The binder covers a largely helical surface of a bacterial YgjP-like metallopeptidase domain-containing protein, where hydrophobic side chains lie among charged ones and loops border the helices. The binder is a helical miniprotein of 91 residues. All structures and binding effects described here are computed predictions, not laboratory measurements.

Target sequence: MTVKKKITLKNERIEYTVRKHRRAKRLKLAISCDGNCVVTLPWYMGMGSAEQFVQQNAVWVLEKLKAMKKIGRQSIFSRHNQAEYIKLKEYARGMVHRRLEKYAEIYGFKYNLVAIRNQKTRWGSCSSKGNLNFNYKIIFLPQRHADYIIVHELCHLKEFNHGKKFWNLVAQTFPDYEKIIAELKVL

Starting binder sequence: MDDDDFDEEDIKRLEMAQYIFALLILAVQEDNPEKKEYYLKELRKAFKKYGDEEIKLAKDFLRRWVKIFPGGKDAEAMEKIFEKLEKEVRR

Here is the predicted structure of the unmutated complex.
């Protein structure tokens, strides 16, 4: 009960999907972040009603498609979302603590407090007291990139500045750290 | 037609999809079997609780993630788990 169709709306050609749903009580038009337009029909309605509905709502469809494509182009890593942070904070804390314990033992370093933050631009930080902070979005990275950030902040316990000694510590675990940094910057 | 619902409902849908995606990553990367099983259980609950649109959006996040970080064992494992759970919740 799913059919793909094409239509021209104000000189823009779009593809939409028509879906019949047993529990639908009215025509419904939904647009996803990847730009898919779906019309849901009650089971008792003819398929032609879907095309009329899309035409009648052309301005809304085109504006929603543009807005959803903009949202879909936004990186997972660039959104600042307090509700997401609240929901994921403790998952991030659990992951970070586990990885930190591993690397702190390998390096022989001791840290003080660990906090999970919701920050726009920074992956992590280390205070002079040995307090480590990490952006909750670290959970969306591959393990290698997350571990790099964790090791980076851990190495600040020994070398506060980003001098040669600091990078030599990081390189003990990630000799390719420059590649990892470059991959993180394009996020 | 809900012209004014775009931001709130769409944001909630994105949050649910990001939650599914976070659980997927955590499950694949976790070495501790008990914690891995916990994440898989929570992921299965989310697949049963959320609608097709949230699951589809989470799959799009996975596709983009794979493009950003190509060629990983984790990507293949995540895709296999996602596909299995999609099949389990089809009604």
């Amino acid at each position: 009960m799913t059919v793909k169709k094409k239509i021209t709306l104000k000189n823009e050609r779009i593809e939409y999907t028509v879906r019949k749903h047993r529990r639908a009580k009215r025509l419904k038009l939904a647009i996803s972040c990847d730009g898919n337009c779906v019309v849901t029909l009650p089971w008792y309605m003819g398929m032609g009603s879907a095309e009329q509905f899309v035409q009648q709502n052309a301005v809304w469809v085109l504006e929603k498609l543009k807005a959803m494509k903009k949202i879909g182009r936004q990186s997972i890593f660039s959104r600042h979302n307090q509700a997401e942070y609240i929901k994921l904070k403790e998952y991030a804390r659990g992951m970070v603590h586990r990885r930190l314990e591993k690397y702190a033992e390998i390096y022989g370093f001791k840290y003080n407090l660990v906090a999970i933050r919701n920050q726009k631009t920074r992956w992590g930080s280390c205070s002079s007291k040995g307090n480590l902070n990490f952006n909750y979005k670290i959970i969306f990275l591959p393990q290698r990139h997350a571990d790099y950030i964790i090791v980076h902040e851990l190495c600040h316990l020994k070398e506060f500045n980003h001098g040669k000694k600091f990078w030599n510590l990081v390189a003990q675990t990630f000799p390719d750290y420059e590649k990892i940094i470059a991959e993180l910057k394009v996020l | 037609m809900d012209d004014d619902d775009f931001d709130e409902e769409d944001i909630k849908r994105l949050e649910m999809a990001q939650y599914i995606f976070a659980l997927l990553i955590l499950a694949v990367q976790e070495d501790n079997p008990e914690k891995k099983e916990y994440y898989l259980k929570e992921l299965r609950k989310a697949f049963k609780k959320y609608g097709d649109e949230e699951i589809k959006l989470a799959k799009d996040f996975l596709r983009r993630w794979v493009k950003i970080f190509p060629g990983g064992k984790d990507a293949e494992a995540m895709e296999k788990i996602f596909e299995k759970l999609e099949k389990e919740v089809r009604r």

The binder's first helix runs from target K64 and I71 past L88 and F140 to Y91 and M95. Its third helix and the following loop meet target C33, I76 and P142. Each variant is made from, and compared with, the working design, the best one so far.

## Variant 1: position 60

Changing D to A at position 60 increases predicted affinity. The aspartate in the binder's third helix sits close to target D34, while alanine makes no steady contact. Relief of repulsion between two negative charges is the likely benefit, although salt bridges also form near the binder's N-terminus. This becomes the working design.

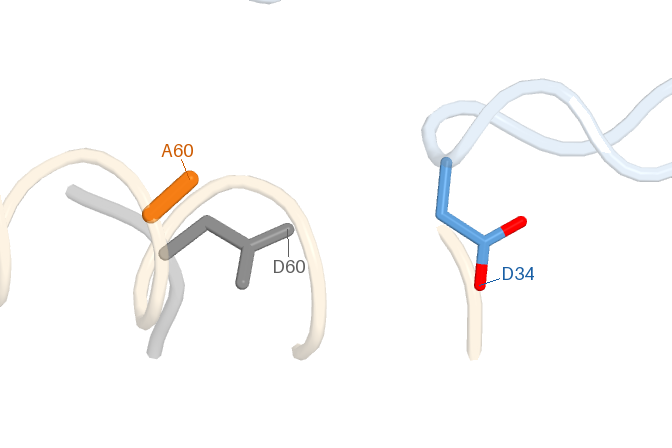
D to A at position 60 near target D34, with the old side chain gray, the new one orange and the target residue blue. Here and below, any dashes link polar atoms that lie close in one sampled model; the text counts only contacts that most of the models share.

## Variant 2: positions 22 and 64

With A to E at position 22 and R to Q at position 64, the variant ranks far lower and is discarded. Binder A22 rests against target L88 and F140, and binder R64 against target R73. The variant cannot be placed reliably, so its contacts are unknown. A larger, charged group plausibly fits poorly at hydrophobic position 22, but the two effects cannot be separated.

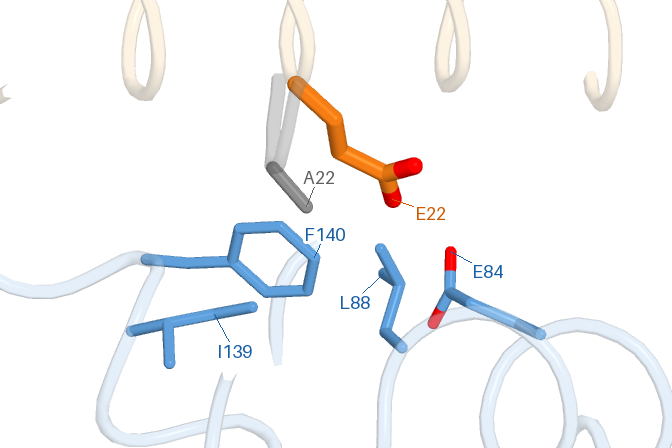
A to E at position 22, with target E84, L88, I139 and F140.

## Variant 3: positions 14 and 61

Combining L to F at position 14 with F to Y at position 61 decreases predicted affinity. Binder F14 retains contact with target I71 and reaches R79; binder Y61 stays against target I76 and hydrogen-bonds to R79. Meanwhile, binder D3 loses its salt bridge to R79, which may offset these gains. Neither mutation is kept.

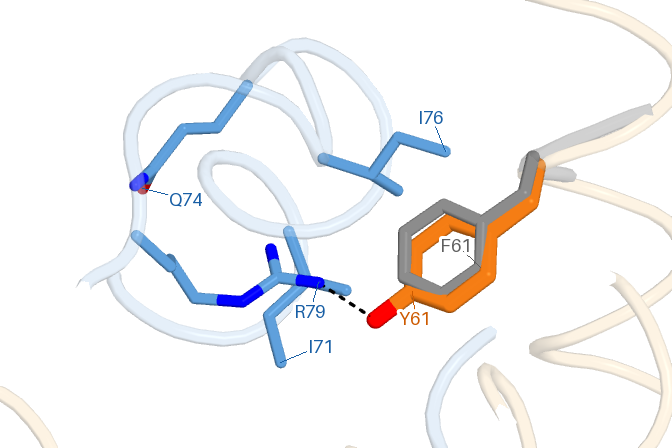
F to Y at position 61, with target I71, Q74, I76 and R79.

## Variant 4: position 4

The mutation D to L at position 4 ranks far lower. The aspartate has no steady partner, whereas leucine nestles against target L29, F53, N57 and W60. However, the binder shifts, and its D3 and D5 lose salt bridges to target R79 and K70. The new hydrophobic contact apparently costs more than it brings, and the working design stands.

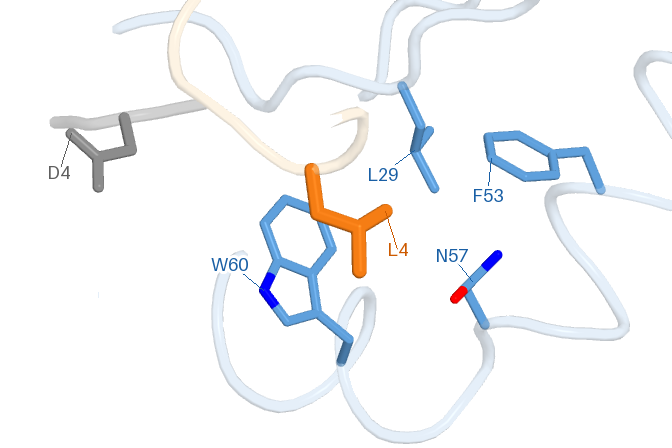
D to L at position 4, with target L29, F53, N57 and W60 and the old binder overlaid on the new pose.

## Variant 5: positions 6, 7 and 21

Together, F to D at position 6, D to Y at position 7 and F to M at position 21 leave predicted affinity essentially unchanged. Binder position 6 leaves target A67, K70, I71 and Q74, position 7 loses its salt bridge to K64, and position 21 only grazes F140 after lying against it and I76. New contacts from binder M1 to target L29, N57 and W60 may compensate. The mutations are not retained.

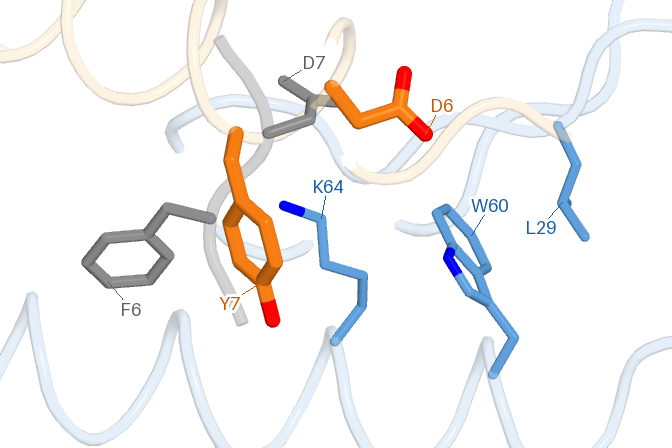
F to D at position 6 and D to Y at position 7, with target L29, W60 and K64 and the old binder overlaid on the new pose.

## Variant 6: position 53

Predicted affinity decreases with E to K at position 53. The glutamate in the binder's third helix touches target S32 and hydrogen-bonds to the backbone of C33. Lysine holds neither contact, perhaps because it cannot accept a hydrogen bond. The glutamate stays.

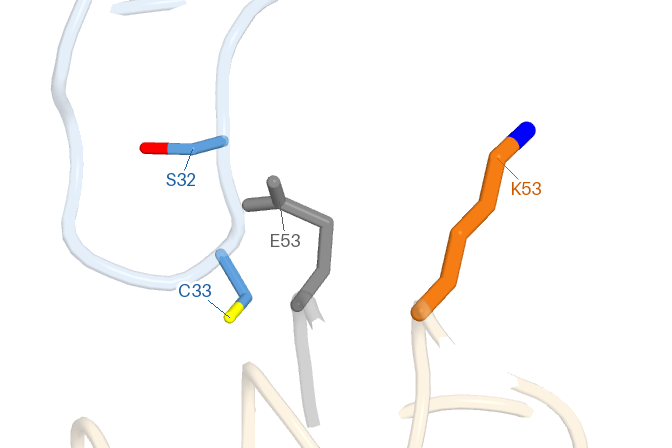
E to K at position 53, with target S32 and C33.

## Variant 7: position 29

A variant with Q to M at position 29 ranks lower and is set aside. At the end of the binder's first helix, glutamine hydrogen-bonds to the backbone of target L141 and lies against Q143. Methionine touches P142 and Q143 but lacks the amide, suggesting that this site values hydrogen bonding over added hydrophobicity.

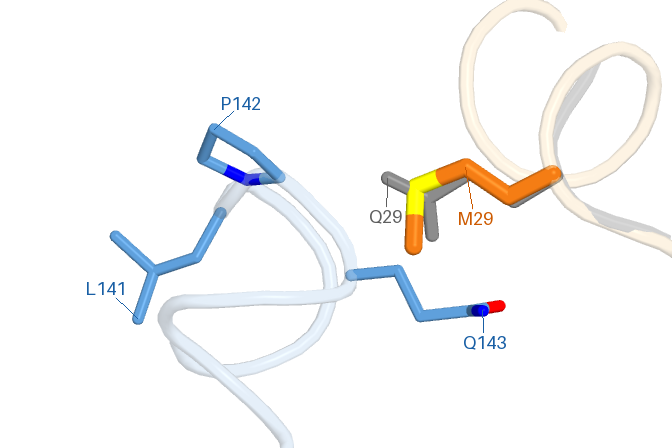
Q to M at position 29, with target L141, P142 and Q143.

## Variant 8: positions 26 and 38

Pairing L to K at position 26 with Y to G at position 38 decreases predicted affinity. Binder L26 contacts target Y91 and M95, while lysine keeps only Y91. Binder Y38 merely brushes Y91, and glycine has no steady contact. Either charge on a hydrophobic patch or a helix-loosening glycine could be responsible. Both are dropped.

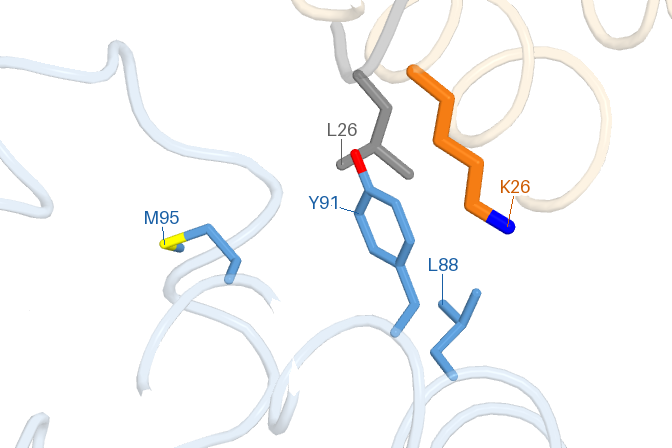
L to K at position 26, with target L88, Y91 and M95.

## Variant 9: positions 53 and 65

With E to R at position 53 and W to F at position 65, predicted affinity decreases sharply. Binder R53 touches target S32 but loses the hydrogen bond to C33. Binder F65 still meets target P142 but lacks the indole NH that bonds to the backbone of F140. Either loss may contribute, and the working design remains.

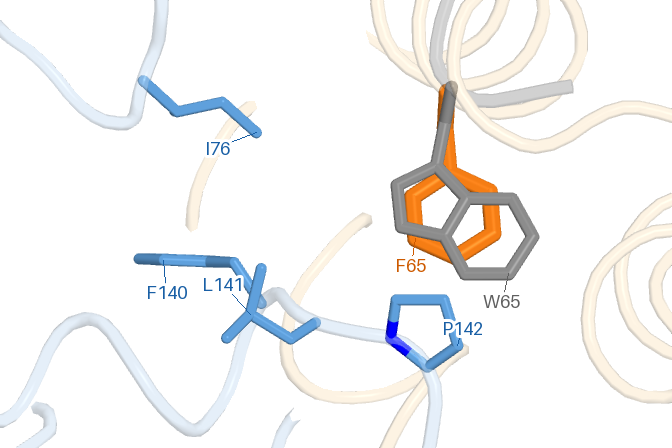
W to F at position 65, with target I76, F140, L141 and P142.

## Variant 10: position 15

Mutating E to T at position 15 ranks higher. Both side chains hydrogen-bond to target N81 from the binder's first helix, but threonine also fits against A83 and E84. A shorter, neutral residue probably suits the neighborhood of acidic E84. The mutation is carried forward.

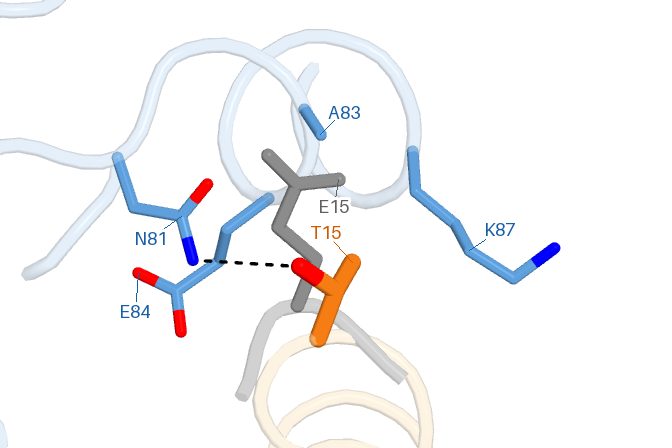
E to T at position 15, with target N81, A83, E84 and K87.

## Variant 11: positions 18 and 64

Predicted affinity increases with Q to S at position 18 and R to I at position 64. Binder S18 preserves the hydrogen bond to target E84 and adds one to R79, giving up contact with F140. Binder I64 trades hydrogen bonds to the backbone of target G72, R73 and Q74 for packing against G72 and I76. Either change could supply the gain, and both enter the working design.

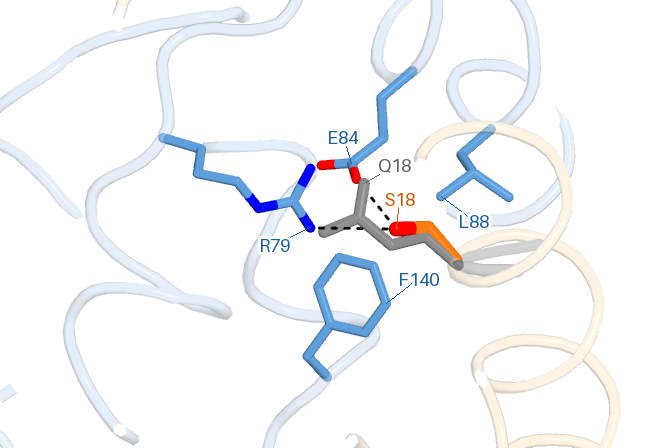
Q to S at position 18, with target R79, E84, L88 and F140 and the old binder overlaid on the new pose.

## Variant 12: positions 10, 61 and 74

The combination of D to F at position 10, F to E at position 61 and D to E at position 74 ranks higher. Binder D10 and D74 have no steady partners in the working design. Now F10 lies against target C33, M68 and I71, while E74 reaches target P142 and hydrogen-bonds to the backbone of Q143. Binder E61 keeps contact with target I76 and forms a salt bridge to R79. The pose also shifts, so no single mutation earns the credit. All three are adopted.

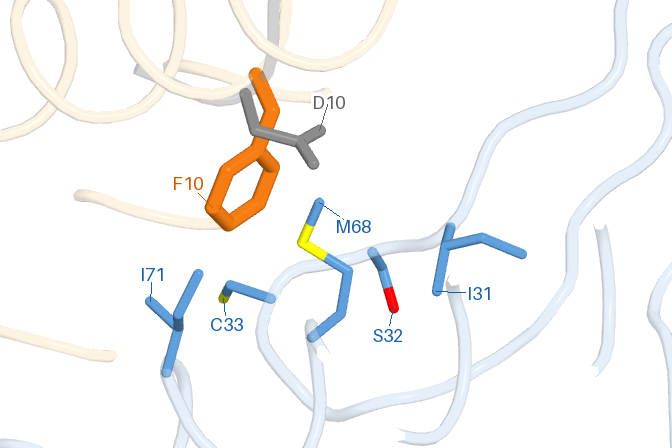
D to F at position 10, with target I31, S32, C33, M68 and I71 and the old binder overlaid on the new pose.

## Variant 13: positions 2, 3 and 35

Introducing D to G at position 2, D to E at position 3 and K to I at position 35 barely changes the ranking. Binder position 2 has no steady contact either way. Position 3 exchanges a hydrogen bond to target W60 for a salt bridge to K64, and isoleucine removes a positive charge beside target R98 while still touching it. With no net gain, none is kept.

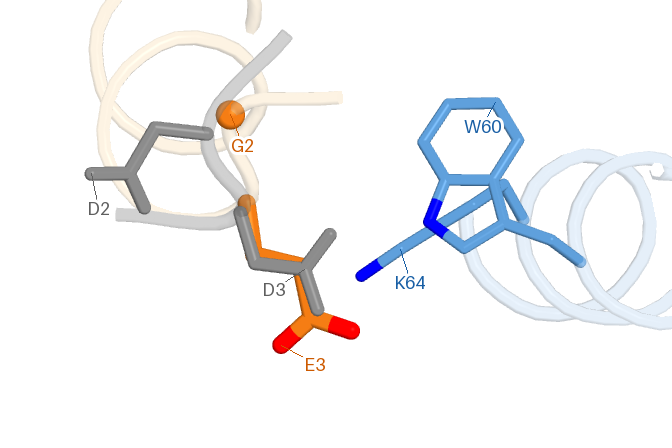
D to E at position 3 and D to G at position 2, with target W60 and K64.

## Variant 14: position 2

On its own, D to G at position 2 leaves predicted affinity about the same. The aspartate has no steady partner and glycine only skims target W60, so this binder loop position seems to contribute little. The working design is unchanged.

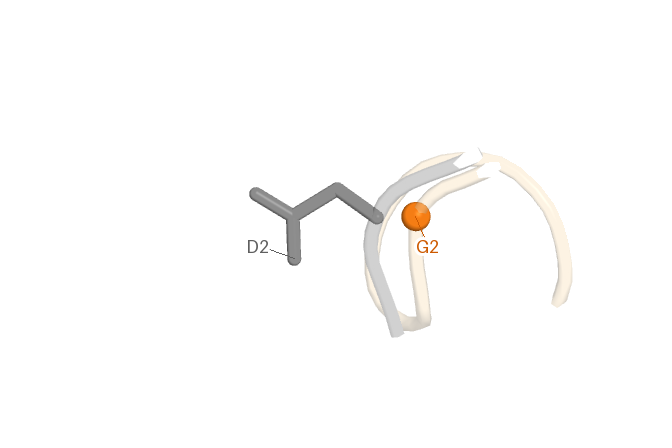
D to G at position 2, with no target residue close enough to be drawn.

## Variant 15: position 4

Made in the current working design, D to L at position 4 ranks about the same and is not adopted. Leucine again replaces an unengaged aspartate and meets target L29, F53, N57 and W60, while binder M1 and D3 lose their hold on W60. The contrast with variant 4 suggests that a mutation's cost depends on which contacts it displaces.

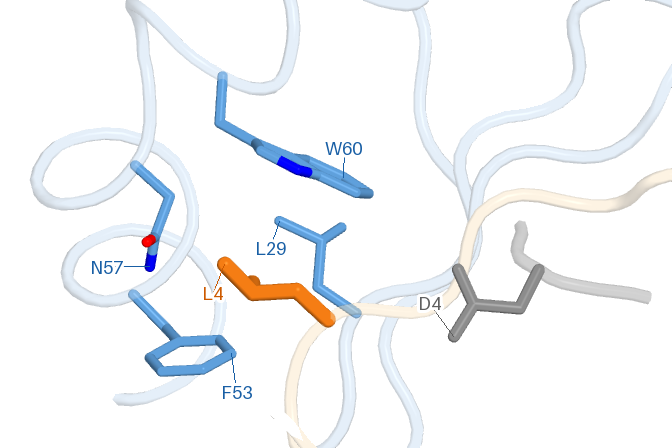
D to L at position 4, with target L29, F53, N57 and W60 and the old binder overlaid on the new pose.

The best design overall is variant 12, which ranks far higher than the start and has a confidently predicted interface. It carries F10, T15, S18, A60, E61, I64 and E74.

Final binder sequence: MDDDDFDEEFIKRLTMASYIFALLILAVQEDNPEKKEYYLKELRKAFKKYGDEEIKLAKAELRIWVKIFPGGKEAEAMEKIFEKLEKEVRR

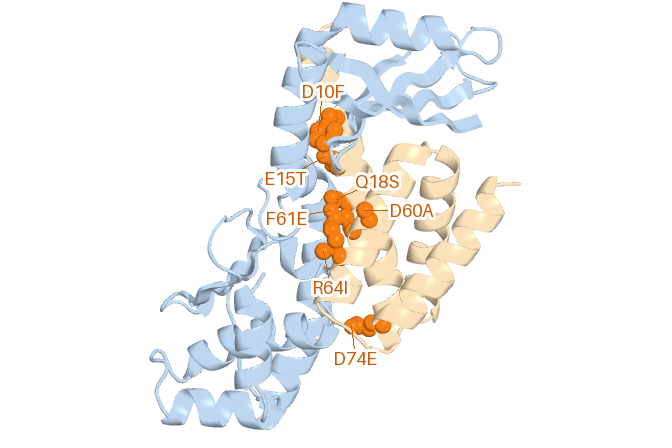
The final complex, with the target pale blue, the binder pale orange and side chains that differ from the start as orange spheres.

The predictions favor a largely hydrophobic face along the binder's first helix: F10 against target M68 and I71, a small A22 against L88, F21 and I25 against F140, and Y19, L23 and L26 around Y91. Binder W65 and F69 add aromatic packing against target P142. Several of these assignments rest on modelled contacts or combined mutations alone.

Around this face, the predictions favor short hydroxyl side chains at binder positions 15 and 18 near target N81 and E84, glutamate at 61 opposite R79, and a neutral residue at 60 near D34. Binder Q29, W65 and E74 supply hydrogen bonds to the backbone of the target's F140 to Q143 stretch. The predictions disfavor a basic residue at binder position 53 and methionine at 29 and, less certainly, charge at 22 or 26 and loss of tryptophan at 65. Extra hydrophobic contact at position 4 brings no predicted gain in either setting.